# Editing a minibinder against an ArsR family regulator

The target, a DNA-binding transcriptional regulator of the ArsR family from Actinomycetes: MTATDPRLRAMAHPVRLRMLSLMWSAPLSAAELARELDISHALASQHLRKLDTAGFVELVEVRAHRGGRERRYRTVRGTPLSDEQVGTPLVAESLAHNLRERAARRTRATAGVTTDAELWVAPEVWDDVRQRLAALMADLHDAAQVPHAPGTVRVGTTLMAFLLDEPTPAQSSRA

The starting binder, 79 residues long: MSEIEKILKDILEGGDAEIEISPKLYIIVMVGKDKKIKKKAAKKIKKILEKAEKMSDEEVKKEFKKLQKEGLLMVFIDN

The two are predicted to dock like this:
């Protein structure tokens, strides 16, 4: 029996993953997140607090706003979790949900990339491909502009690529 | 406020609750925006949680998955 890393549980939620993506290119408030995600302000605030407590977002601006103060947060660069830590079943299920939701919103008759594969390759081929995929996604993130910026298109991506376990030959039959 | 009451409040208000059933079983539920569906989900979840102490983790998972199959809510499980 082992408790899951609390930081992992903070990110491993379909809504919170979307919030992290939205706050990547620009600081956003709970109200802005609520509007973008079509959820209540209270729910957005609750999720945002969980991300902040776990260190996934940072407060970057506090503005005076109609009778109060508005806090705006941005996703922290260089997540403290390793790739192995984020490759859990809960993260995978959350991503699968987000993929399904994004696919339902795909713009018809436009170019995209679709792939599904289970392949056997040399270990050095996999290492090279893994690094190139990570670099491509980093480039896409670095090119991202503020949400709804003029002249941009809204791109949905969901990616996991990993080694699969090979079944152990009938080892249990010897016990 | 009891832990069950807190969970039910989250479902009724936001439709989104995170439930630690045991050290090894953690469940996220997400319910649609319709108030009638939220009320129905909260009622059914309350019954499961009131019995959870007498249930194994596998039995609790089965009950939540049954609600998902009925289309009442979505379930994400960590164990």

The site was mostly helical. It included the target's basic R9, R16 and K50, histidines H13, H47 and H97, and nonpolar P14, L43 and L90, which the binder met mainly with its three strands. Every structure and outcome here was computed, and none was measured in an assay. Each variant was built on, and compared with, the best design so far, called the incumbent.

## D10N+G14V

In the binder's first helix, D10 grazed target Q46 and G14 grazed target L43. The variant was predicted to bind better and became the incumbent.

N10 hydrogen-bonded to Q46, and V14 packed against target A42, L43 and Q46. Valine plausibly filled space that glycine left empty, though the edits' shares cannot be separated. Binder I77 also gained a backbone hydrogen bond to target E93, while binder D16 lost its bond to target H47.

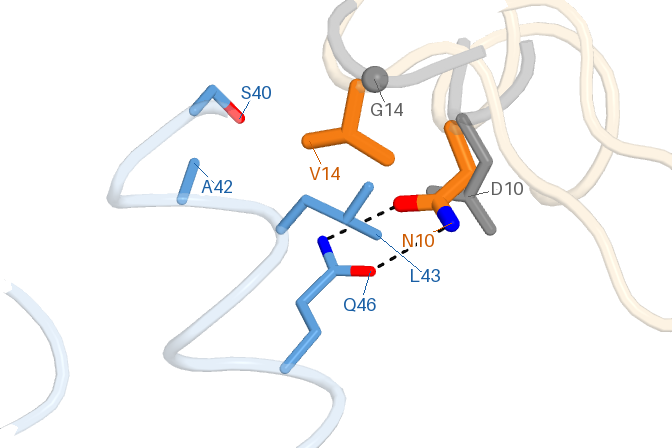
G14V+D10N beside target A42, L43 and Q46, with old side chains gray, new ones orange and target residues blue. Each close-up shows one of several predicted models, with close polar atoms joined by dashes; some don't hold up in repeat predictions, and the text doesn't count them.

## K33I+F76Y

Binder loop residue K33 formed a salt bridge with target D38, while F76, on the third strand, packed against target P14, E93 and H97. This variant probably bound far worse and was discarded.

The model could not place it reliably. Isoleucine cannot form a salt bridge, and tyrosine adds a hydroxyl needing room and a partner; either might have mattered.

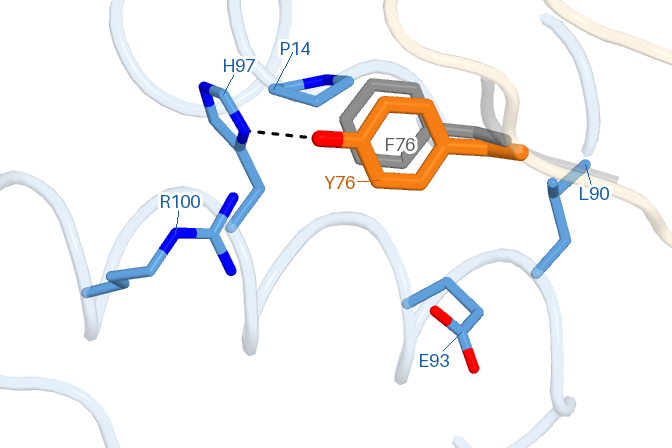
F76Y near target P14, E93 and H97.

## F76L+D78T

Along the strand from F76, binder D78 paired with target R9 and lay against target L90. The prediction was weaker binding, so the incumbent stayed.

L76 reached only target P14, and T78 touched target L90 and E93 without the salt bridge. A smaller side chain and a lost charge both plausibly hurt.

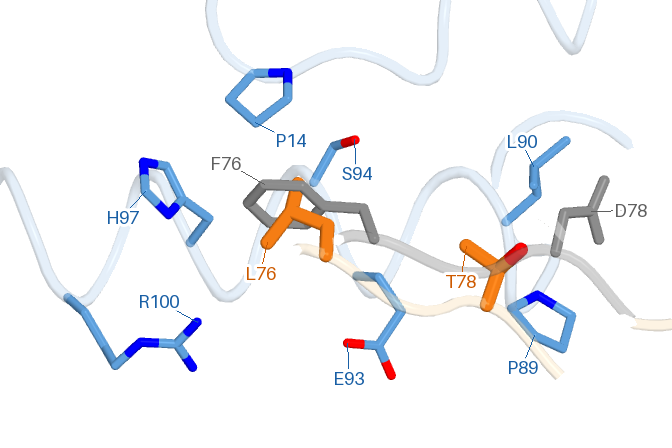
F76L+D78T among target P14, L90, E93 and H97.

## D16E+D78F

On the binder's first strand, D16 hydrogen-bonded to target H13 and touched target L43; D78 held target R9. Relative to the incumbent, these edits seemed to disfavor the predicted complex and were dropped.

The longer E16 kept those contacts and added a hydrogen bond to target H47. F78 lay against target L90 but lost R9, which may have outweighed that gain.

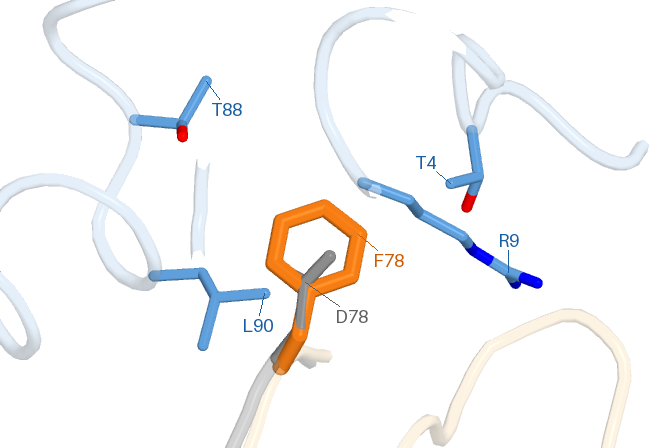
D78F near target T4, R9 and L90.

## D16N+E18Q

Beside D16, binder E18 rested on target H13 and formed salt bridges with target R16 and K50. With both acids changed to amides, predicted binding was greatly reduced, and the variant was rejected.

No dependable pose emerged. Amides keep roughly the same shape, so negative charge was probably important against this basic patch.

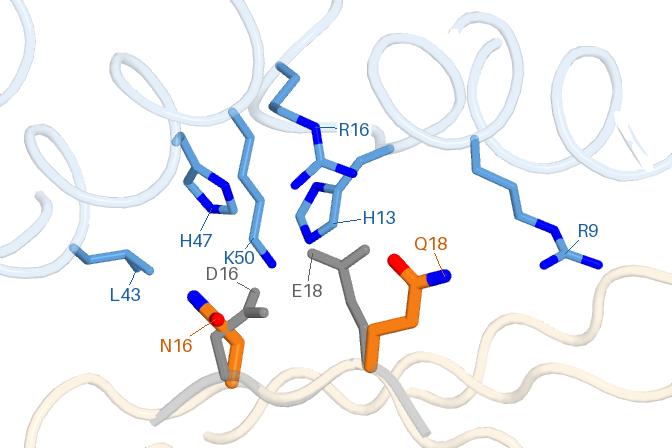
D16N+E18Q, overlaid on the incumbent's pose, near target H13, R16 and K50.

## E18Y+K24I

Binder E18 bridged target R16 and K50, whereas loop residue K24 had no steady target contact. In short, the model favored much weaker binding, and the incumbent remained.

The complex was unresolved. Losing the carboxylate was the likelier cause, though a loop effect was possible.

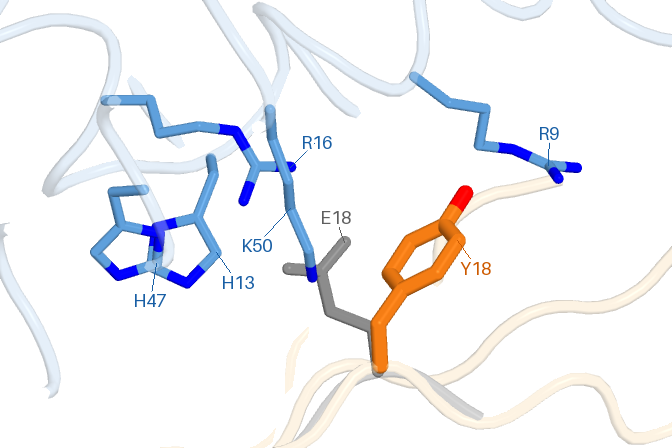
E18Y, overlaid on the incumbent's pose, near target H13, R16 and K50.

## D16Y+K24E

Binder D16 sat against target H13 and L43, with K24 lacking a regular partner. Predicted affinity fell sharply, and neither edit was kept.

The binder's placement was uncertain. A bulky ring may not have fitted where aspartate had bonded to H13.

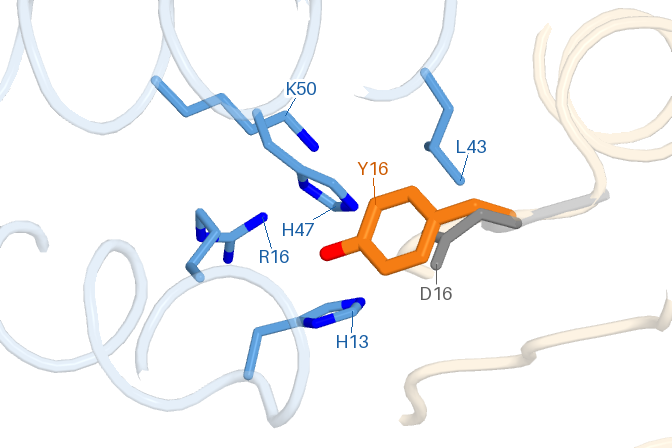
D16Y, overlaid on the incumbent's pose, near target H13, L43 and H47.

## K24Q+D78W

Binder K24 touched nothing consistently, while D78 paired with target R9. This variant was expected to bind far worse and was set aside.

Q24 found no partner. W78 packed against target T4 and L90, but, as with phenylalanine, nonpolar contact apparently failed to replace the salt bridge.

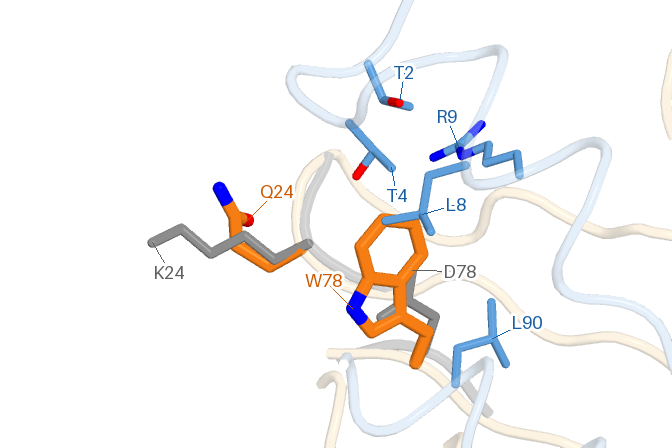
D78W+K24Q near target T2, T4, R9 and L90.

## E18W+M30T

Binder E18 paired with target R16 and K50, and M30, on the second strand, covered target H13 and P14. The model marked this a much poorer binder, leaving the incumbent in place.

No credible pose resulted. Tryptophan removed the charge, and threonine probably lacked methionine's reach.

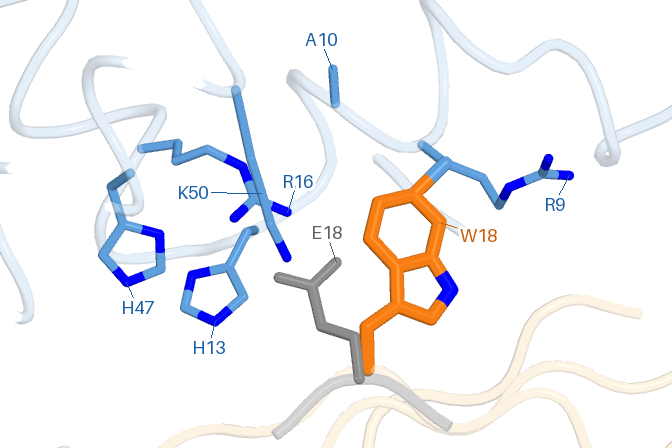
E18W near target H13, R16 and K50.

## D16G+Y26R

Binder D16 bonded to target H13, and Y26, on the second strand, leaned on target R9 and L90. The edits seemed to strongly disfavor the modelled complex and were abandoned.

The pose was unreliable. Glycine removed a hydrogen-bonding side chain, while arginine may have been repelled by R9.

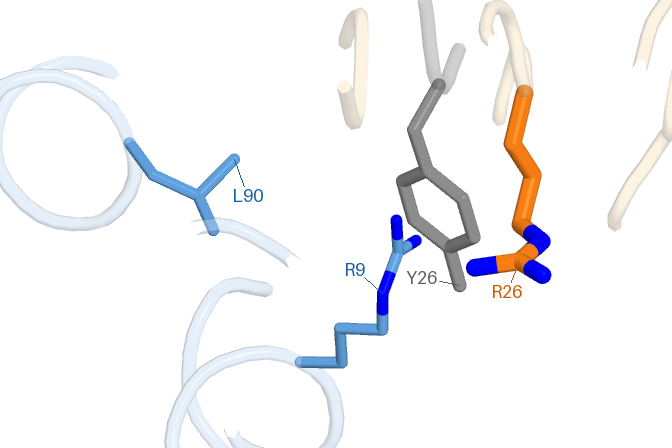
Y26R near target R9 and L90.

## K24R+M74K

Binder K24 had no stable contact, and M74, on the third strand, packed against target H97. With these edits, predicted binding was enhanced, and the variant became the incumbent.

R24 only brushed target M1, K74 still lay against H97, and binder D16 gained packing on target H13. Lysine's hydrocarbon stem can stand in for methionine, but these small shifts did not clearly explain the gain.

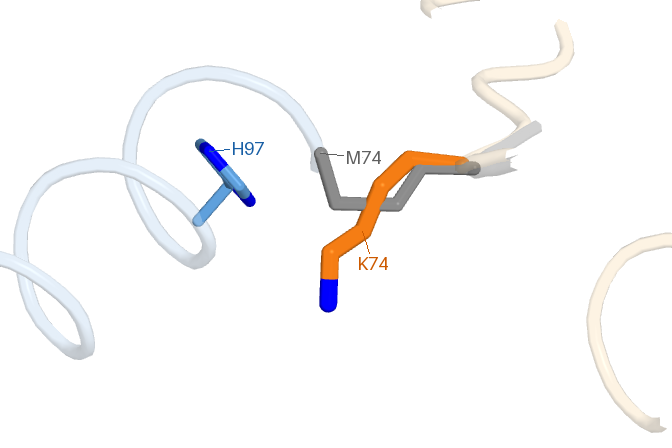
M74K beside target H97.

## V14I+N79I

Binder V14 packed against target A42, L43 and Q46; the terminal N79 had no steady contact. The forecast was much weaker binding, so the incumbent stood.

I14 touched only A42 and L43, binder N10 lost its hydrogen bond to Q46, and I79 found no partner. The extra carbon at position 14 may have disturbed a close fit.

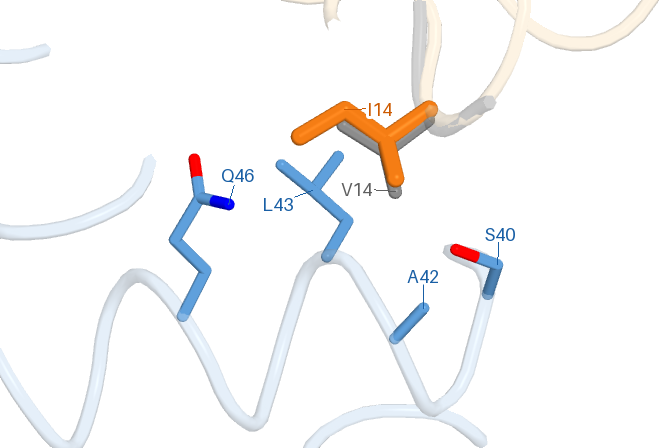
V14I beside target A42, L43 and Q46.

## Y26W+F76Y

Binder Y26 rested on target R9, and F76 on target P14, E93 and H97. Computed affinity dropped steeply, and the variant was discarded.

Both new rings kept those contacts. Y76 added a hydrogen bond to H97, and binder K74 gained a salt bridge with target E101. The contacts did not explain the loss.

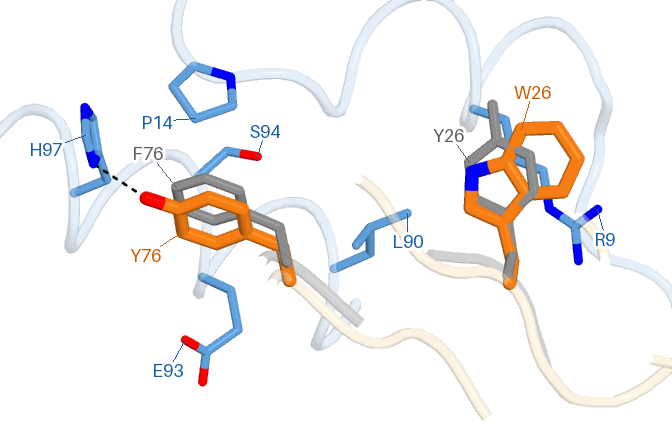
F76Y+Y26W near target R9, P14, E93 and H97.

## I28R+K74L

Binder I28, on the second strand, packed against target H13, and K74 against target H97. The variant was predicted to bind far worse and went no further.

It could not be docked with confidence. Arginine may have brought unwelcome bulk and charge near the basic patch, though K74L could have contributed.

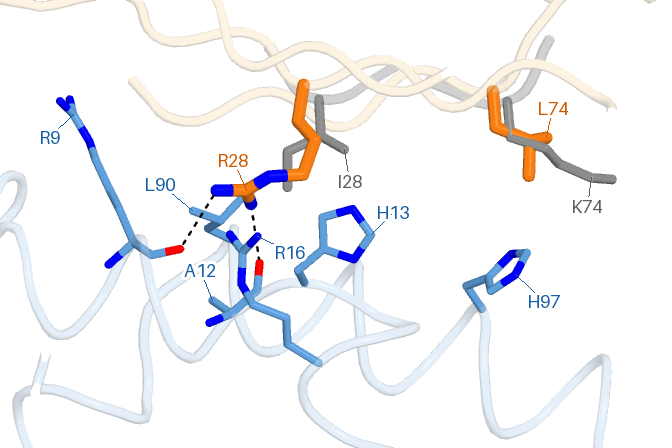
I28R+K74L near target R9, H13, R16 and H97.

## E18N+P23A

Binder E18 held target R16 and K50, while loop residue P23 skimmed target R9. The prediction was a much poorer binder, and the incumbent was retained.

As with every replacement of E18, no trustworthy pose appeared. That pattern implicated the lost salt bridges, although E18 was never edited alone.

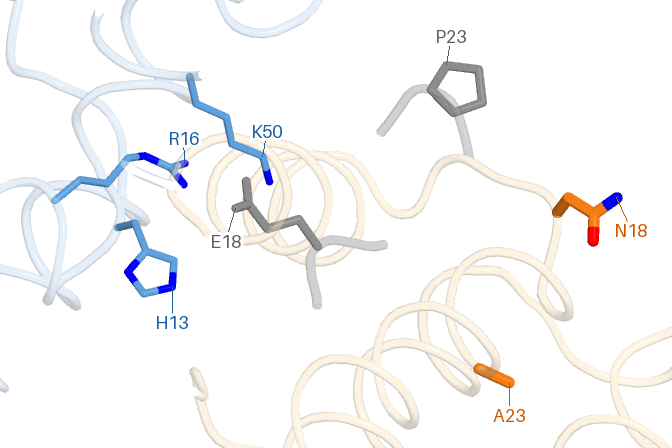
E18N+P23A, overlaid on the incumbent's pose, near target H13, R16 and K50.

## E53K+K69E

Binder E53 and K69, in the second and third helices, had no steady target contacts. These charge reversals seemed to favor the predicted complex, and the variant became the incumbent.

Neither new residue engaged the target, so contacts offered no explanation. An effect on the binder's own fold was conceivable.

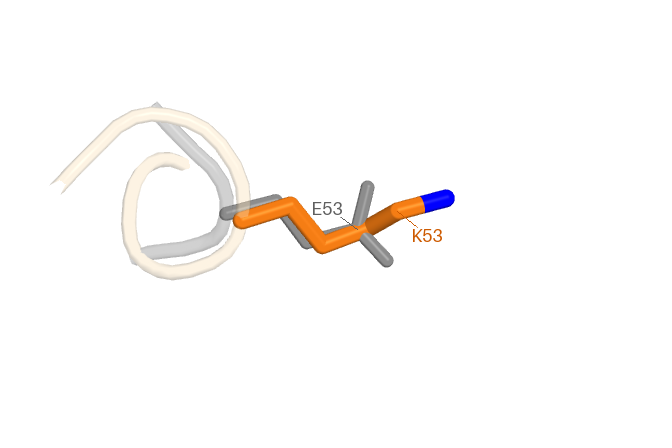
E53K, with no target residue close enough to draw.

## I28L+F76Y

Binder I28 touched target H13, and F76 touched target P14, E93, S94 and H97. With these edits, modelled binding was greatly reduced, and both were dropped.

No convincing pose was found. Every variant carrying Y76 had fared far worse, which cast suspicion on the hydroxyl, though it always came with another edit.

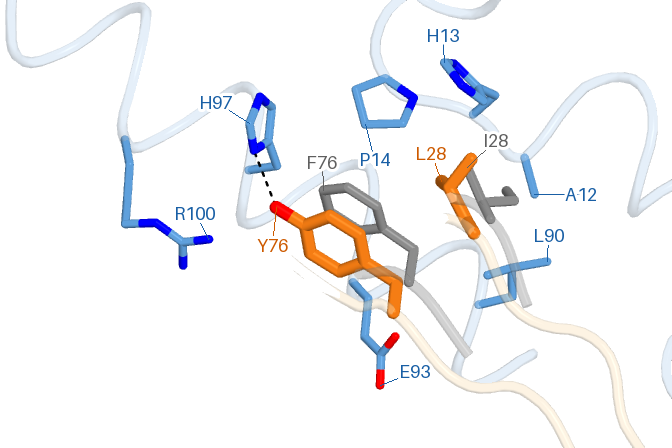
F76Y+I28L near target H13, P14, E93 and H97.

## R24Q+Y26F

Binder R24 grazed target R9, on which binder Y26 packed. The computed verdict was weaker binding, and the incumbent stayed.

Q24 brushed target T2, and F26 packed against target R9 and L90. R9 gained a salt bridge with binder E20 but lost the one with binder D78, possibly an unfavorable exchange.

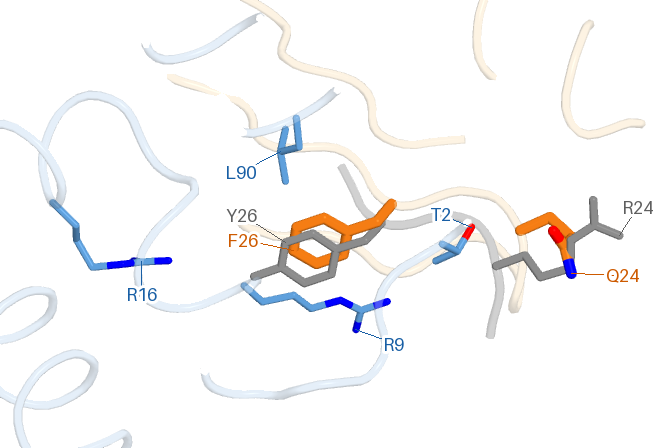
Y26F+R24Q near target T2, R9 and L90.

## The best design

The last incumbent carried D10N+G14V+K24R+E53K+K69E+M74K. It was predicted to bind far better than the start, with a confidently modelled interface.

Its sequence: MSEIEKILKNILEVGDAEIEISPRLYIIVMVGKDKKIKKKAAKKIKKILEKAKKMSDEEVKKEFKKLQEEGLLKVFIDN

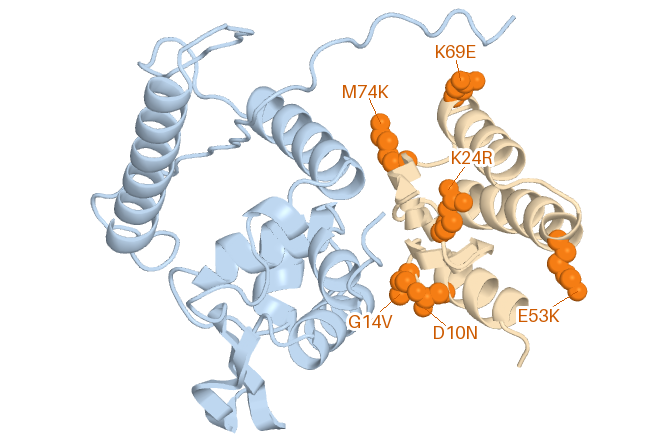
The final complex, with the target pale blue, the binder pale orange and side chains that differ from the start as orange spheres.

## What this target wants

Because edits came in pairs, preferences at single positions are inferences. The predictions favored acids facing the target's basic residues: binder E18 for R16 and K50, and binder D78 for R9. They also favored keeping binder D16 on target H13 and binder K33 on target D38.

For packing, they favored the binder's F76 against target P14, E93 and H97, its I28 and M30 over target H13, and its Y26 on target R9. In the binder's first helix, a compact valine at 14 suited target A42 and L43, alongside an amide at 10 for target Q46. Lysine served at binder position 74, against target H97.

The predictions argued against neutral or aromatic replacements for the binder's interface acids, arginine at 26 or 28, isoleucine at 14, and tyrosine or leucine at 76. An added hydrogen bond or nonpolar contact did not guarantee better predicted binding.